Q: The target is an antibiotic biosynthesis monooxygenase from Paenibacillus terrigena, or possibly one domain of it: MIVVTNTIQIRKGHGESIAERFQNPKGVHHMPGFISMELWLTQNLEECDEIKVNTTWENREAFDGWVKSDSFKQSHGDRNKAQAERSENTADGSEEGPIILGNKISMHTVLFTVDAEPVKA

The starting binder is a nanobody, numbered sequentially rather than by an antibody scheme: QVQLVQSGGGLVQAGGSLRLSCAASVRLPDDTIMGWYRQAPGKQRELVADIDDDGNAKYADSGKGRFTISRDNAKNTVYLQMNRLKPEDTAVYYCHAYGLFFPSGQAWGQGTQVTVSS

Modelled complex:
Amino acid sequence: MIVVTNTIQIRKGHGESIAERFQNPKGVHHMPGFISMELWLTQNLEECDEIKVNTTWENREAFDGWVKSDSFKQSHGDRNKAQAERSENTADGSEEGPIILGNKISMHTVLFTVDAEPVKA
Amino acid sequence: QVQLVQSGGGLVQAGGSLRLSCAASVRLPDDTIMGWYRQAPGKQRELVADIDDDGNAKYADSGKGRFTISRDNAKNTVYLQMNRLKPEDTAVYYCHAYGLFFPSGQAWGQGTQVTVSS
């Protein structure tokens, strides 16, 4: 069992509104070997907001199958870096700038899980 | 890499209209949000409008009531209809796309100049 985390940096104040737009997933939850998705809002940040998109899969092959289905179009398209180096720095106090600031993907093997025991009532 | 290819733009008289188009080079993930930013000289890019794959749009105040965003998912294309243009709408307009599973997090179009003369 694996967890894949996409950590997305978001302009301060926009994290909840961004998360809200994705409450109804349309594709990933139908994939073979998909187990669950959780979207986390990181607490106690001062410089930006952050969400973590966690998908849990039965195995690496299931995740790779989903990536292949999503990346199919990219293997047929040409990769161009035309506007990647354009400067967007407008350092005065205007503050609006891009809302999505960046992302990082990490992969995790789940070694074991311990479930809660029912509380005696 | 997703490429966003823009068309439209140019010089128009105040009160005129323009339609901007932006097409993705490949099919986008279903949860992709597409939209438009603009950047006037010496300022940061600011959101103009965006739209999710269900057609739910959000508009910044600057173009509210004058601009309409729309989307054709079959063509991976987003449109911005700009009516009653004012000189303060003069800027470079950038197409933008992002999503929870979007390759590289987000993508930007090449930019197109819109110039509104008085």

Where does it sit?

A: Every structure and shift in binding here comes from computation, not measurement. The binder's CDR3 places Phe101 in a hydrophobic pocket lined by the target's Val28, Met37, Val53 and Trp66. CDR2 aspartates pair with the target's Arg21 and Lys26, and the framework lies against its loop around Pro98. This design is the first reference, the best so far against which a variant is compared.

Q: What happens with Asp30Ser, Asp54Thr and Gly99Asp in the binder?

A: The variant comes out ahead in the prediction and becomes the reference. In CDR3, Asp99 reaches the target's Phe72 and forms a salt bridge with Lys73, which glycine cannot do. Ser30 in CDR1 hydrogen-bonds to the backbone of the target's Lys26, while Thr54 in CDR2 gives up a salt bridge to that lysine. The binder also shifts, so no single substitution can take the credit.

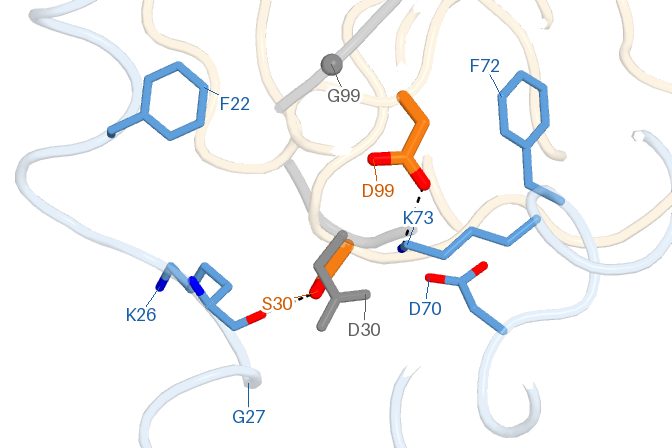
Gly99Asp and Asp30Ser near the target's Lys26, Phe72 and Lys73, with old side chains gray, new ones orange and target residues blue. Dashes in these pictures mark polar contacts in a single prediction; only those that persist from model to model count as bonds in the text.

Q: And Pro29Thr with Tyr98Trp?

A: This is expected to be a weaker binder. Thr29 in CDR1 gains a hydrogen bond to the target's Asp70 but loses proline's contact with Phe72. The larger Trp98 in CDR3 keeps the target's Ile100 and adds Ile18. Losing proline's rigidity and packing may outweigh those gains.

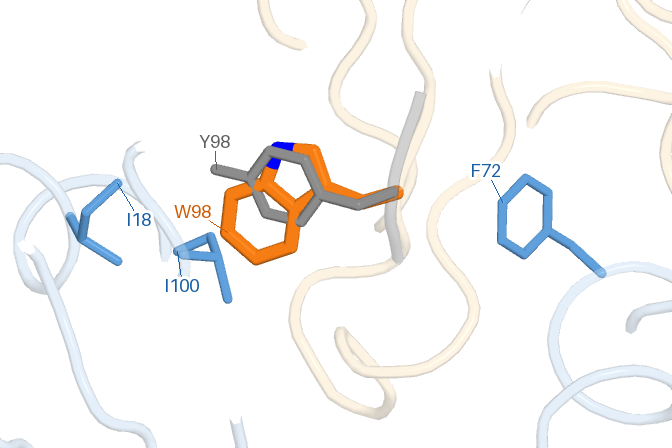
Tyr98Trp beside the target's Ile18, Phe72 and Ile100.

Q: How do Ile51Gln, Lys58Trp and Gln106Phe fare?

A: They fall far behind in the prediction, with no reliable placement on the target. In the reference, CDR2's Lys58 pairs with the target's Glu20, CDR3's Gln106 hydrogen-bonds to the backbone of its Ile100, and Ile51 only grazes its Arg21. The aromatic replacements cannot reproduce those polar links, but the cause remains uncertain.

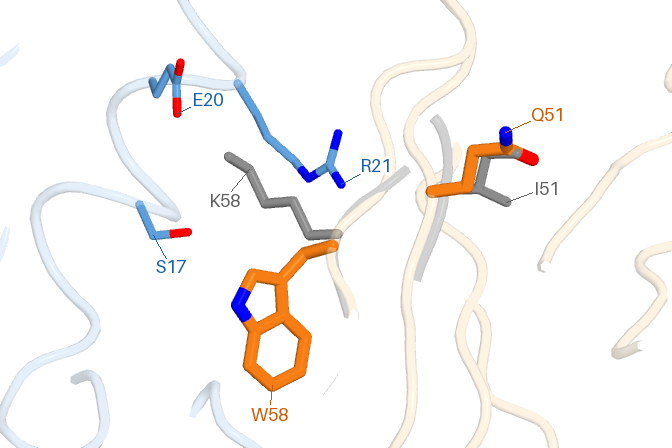
Lys58Trp and Ile51Gln laid onto the reference pose, near the target's Ser17, Glu20 and Arg21.

Q: What about Tyr98Arg and Phe101His?

A: A much weaker binder is expected, and its position is too uncertain to read contacts from. Tyr98 rests on the target's Ile100 in the reference, and Phe101 fills the pocket. Charged or polar replacements plausibly suit such hydrophobic surroundings poorly.

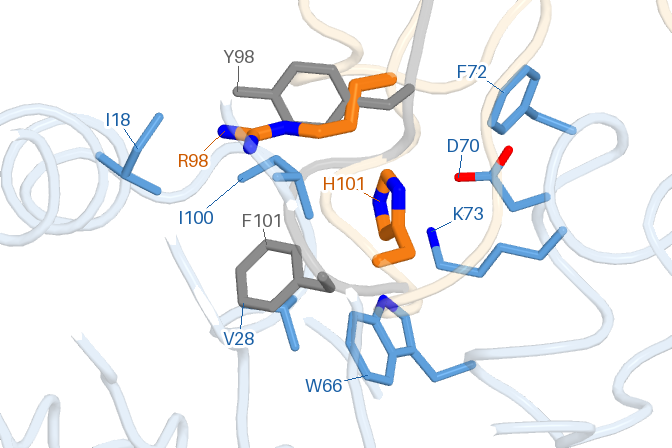
Phe101His and Tyr98Arg laid onto the reference pose, near the target's Val28, Trp66 and Ile100.

Q: Ser30Glu together with Lys58Tyr?

A: The prediction puts the pair behind. Glu30 still touches the target's Lys26 but lacks serine's hydrogen bond. Tyr58 gives up the salt bridge with the target's Glu20 and only brushes Arg21, which also loses bonds to the binder's Asp52 and Asn56. Little seems to replace these polar links.

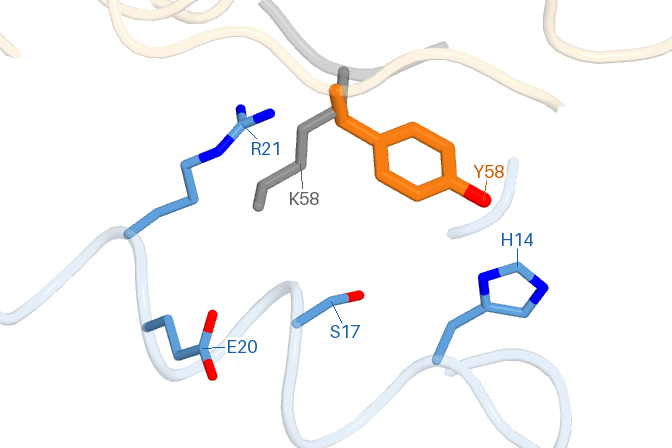
Lys58Tyr near the target's His14, Glu20 and Arg21.

Q: What do Asp53Gly and Asp99Ser do?

A: They come out far behind in the prediction. Asp53 in CDR2 has little contact to lose, whereas Ser99 forfeits the salt bridge with the target's Lys73 and most contact with Phe72. The binder shifts as well. Serine may be too short here, though glycine could also loosen CDR2.

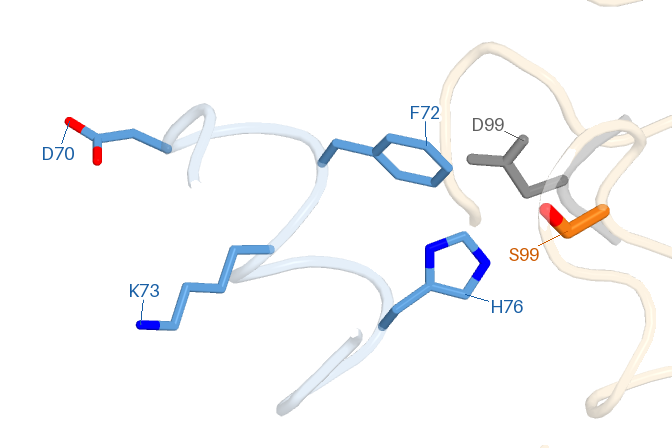
Asp99Ser near the target's Asp70, Phe72 and Lys73.

Q: And Phe101Ile with Gly105Phe?

A: Expect a far weaker binder. Ile101 keeps the backbone hydrogen bond to the target's Asn6 and still meets Phe22 and Trp66, but no longer reaches Val28, Met37 or Val53. Phe105, also in CDR3, trades a backbone hydrogen bond with the target's His76 for contact with Ala82. An underfilled pocket is a likely cause, though either substitution could contribute.

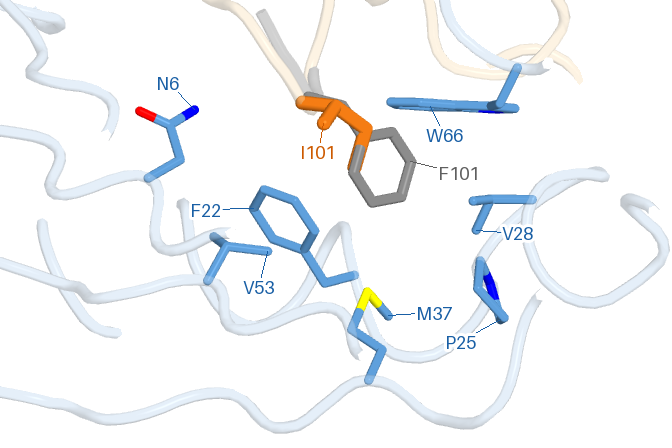
Phe101Ile among the target's Phe22, Val28, Met37, Val53 and Trp66.

Q: How about Ile33Leu and Gly105Ala?

A: The variant is roughly level in the prediction, so the reference stays. Leu33 in CDR1 lies against the target's Arg21 as isoleucine does. Ala105 loses the bond to the target's His76, suggesting that this link is dispensable.

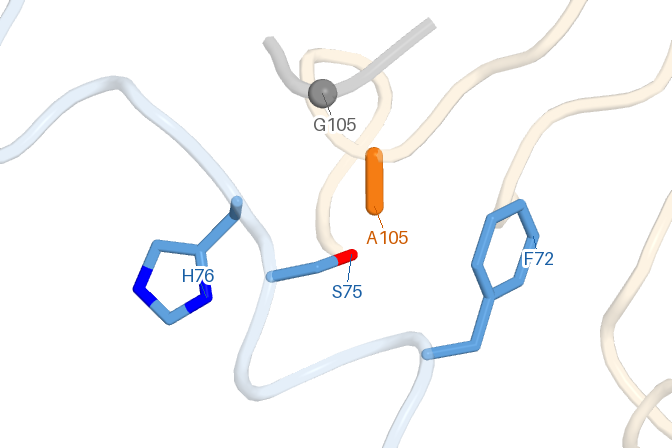
Gly105Ala beside the target's Phe72, Ser75 and His76.

Q: What does Ser30Tyr do alone?

A: It is expected to weaken binding. Tyr30 leaves the target's Lys26 for Gln74 and Ser75, and as the pose changes, the binder's Val2 and Pro29 lose the target's Phe72. The bulky ring appears to win new contacts at the expense of more useful ones.

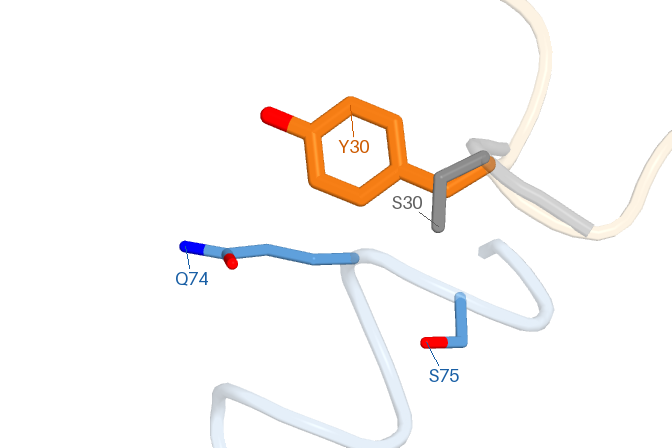
Ser30Tyr near the target's Gln74 and Ser75, with the old binder laid onto the new pose.

Q: And Ser104Thr, in CDR3?

A: It lands far behind in the prediction. Thr104 still hydrogen-bonds to the target's Asn103 and adds contact with Gly102, but the binder moves and its Tyr37 loses the target's Pro98. The branched side chain may distort the loop, although the contacts hardly explain so large a drop.

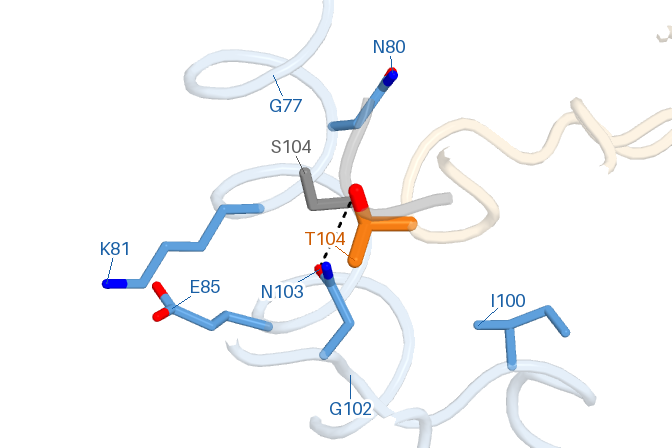
Ser104Thr near the target's Ile100, Gly102 and Asn103.

Q: What comes of Asp99Arg and Gly105Asp?

A: This variant is expected to be a stronger binder and becomes the reference. Arg99 keeps contact with the target's Phe72, losing the Lys73 salt bridge but also the like-charge clash with Asp70. Asp105 makes no lasting contact. Meanwhile, the binder's Asp52 and Asp53 form salt bridges with the target's Lys26. These and the relieved repulsion may explain the gain.

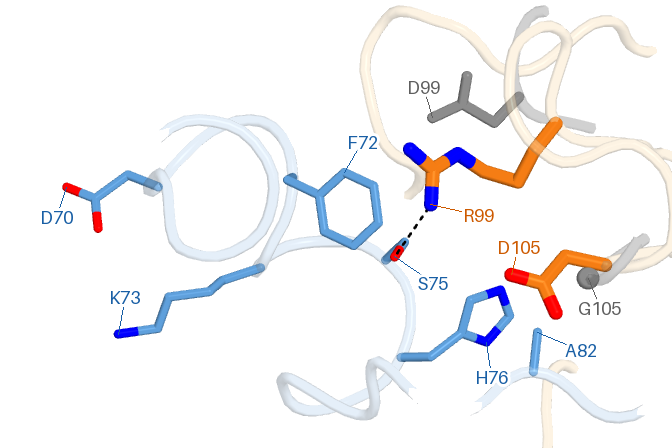
Asp99Arg and Gly105Asp near the target's Asp70, Phe72, Lys73 and His76.

Q: What if Ser30Asp and Thr54Asp restore two starting residues?

A: The prediction is essentially a tie, and neither is kept. Residue 30 now only skims the target's Lys26 either way. Asp54 adds a salt bridge to that lysine and a hydrogen bond to the target's Asn24, but with Lys26 already paired, another acid may offer little.

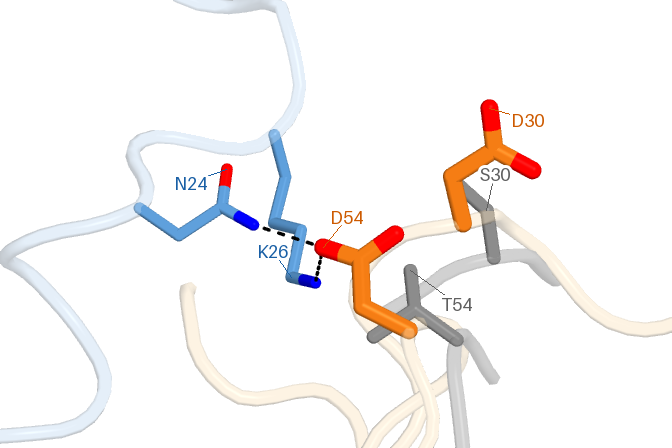
Thr54Asp and Ser30Asp beside the target's Asn24 and Lys26.

Q: How does Phe101Tyr compare?

A: It comes out behind in the prediction. Tyr101 keeps the bond to the target's Asn6 but loses Pro25, Val28 and Val53. Since only a hydroxyl is added, the pocket seems to prefer a wholly nonpolar ring.

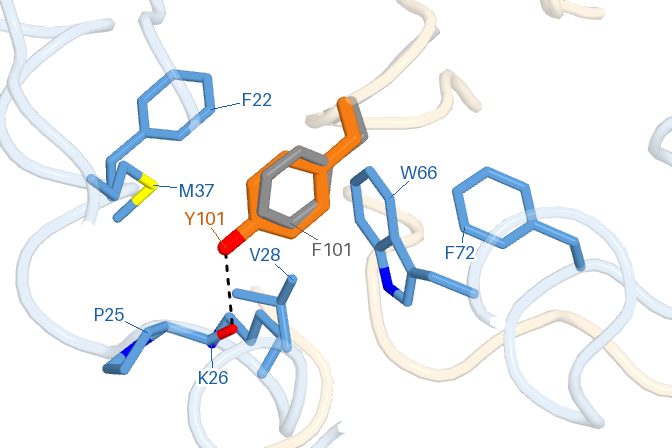
Phe101Tyr among the target's Phe22, Pro25, Val28, Met37 and Trp66.

Q: And Phe101Tyr combined with Ser104Ala?

A: A weaker binder is again expected. This time Tyr101 hydrogen-bonds to the backbone of the target's Pro25 and retains Val28, yet still misses Val53. Residue 104 makes only faint contact before and after. The new bond apparently does not repay the poorer fit.

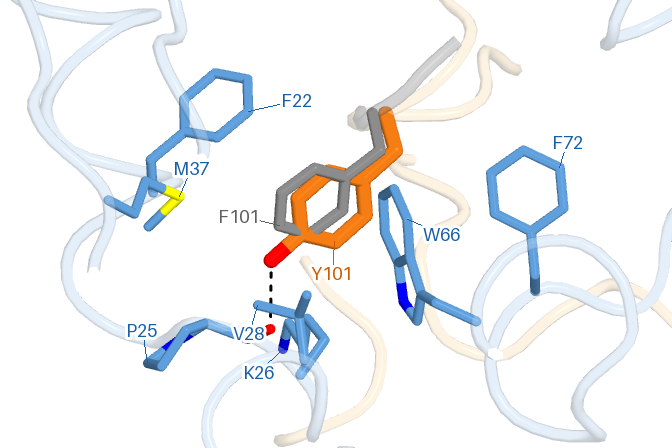
Phe101Tyr near the target's Pro25, Lys26, Val28 and Trp66.

Q: What about Ile33Val and Lys58Ile?

A: The pair comes out ahead in the prediction and is carried forward. Val33 draws back from the target's Arg21. Ile58 gives up the Glu20 salt bridge but settles against the target's Ser17, Ile18, Arg21 and Ile99. A compact hydrophobic side chain may suit this patch better than lysine or an aromatic ring, though it never appears alone.

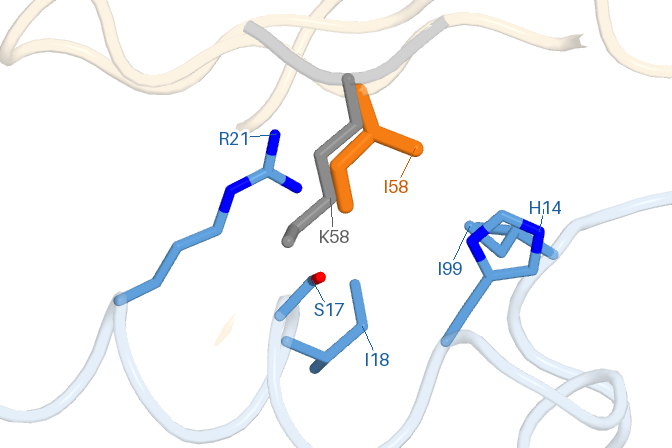
Lys58Ile near the target's Ser17, Ile18, Arg21 and Ile99, with the old binder laid onto the new pose.

Q: And Asp105Glu?

A: It is expected to be a stronger binder and becomes the reference. Asp105 scarcely reaches the target's Phe72, whereas Glu105 hydrogen-bonds to its backbone and rests against Ser71. The charge is unchanged, so the extra length is the likely benefit.

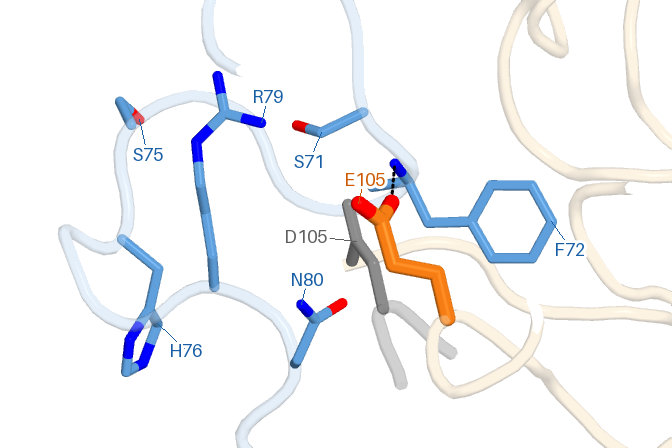
Asp105Glu beside the target's Ser71, Phe72 and Arg79.

Q: Which design is best overall?

A: That last variant, which comes out far ahead of the start in the prediction, with a confidently modelled interface. It carries Asp30Ser, Ile33Val, Asp54Thr, Lys58Ile, Gly99Arg and Gly105Glu: QVQLVQSGGGLVQAGGSLRLSCAASVRLPSDTVMGWYRQAPGKQRELVADIDDTGNAIYADSGKGRFTISRDNAKNTVYLQMNRLKPEDTAVYYCHAYRLFFPSEQAWGQGTQVTVSS

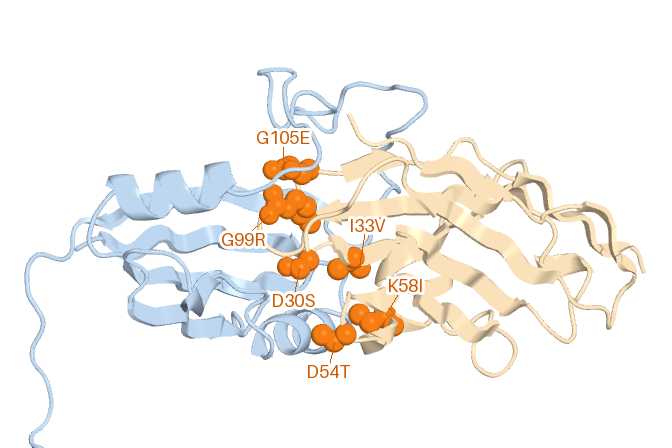
The final complex, with the target pale blue, the binder pale orange and side chains that differ from the start as orange spheres.

Q: What does this target want from a binder?

A: The predictions favor phenylalanine at binder position 101, filling the pocket around the target's Phe22, Val28, Met37, Val53 and Trp66. Around the target's Phe72 they favor the binder's Pro29, the longer acid Glu105, and Arg99, which ends up hydrogen-bonded to the backbone of the target's Asp70. In CDR2, the favored design has aspartates at 50, 52 and 53 facing the target's Arg21 and Lys26, and a compact hydrophobic residue at 58. Binder Tyr98, Tyr37 and Trp108 cover the target's loop around Pro98 and Ile100.

The clearest things to avoid are tyrosine at binder position 30 or 101 and threonine at 104, each unfavorable on its own in the prediction. Aromatics at 58, serine at 99, and histidine or isoleucine at 101 are also suspect, though they appear only alongside other substitutions.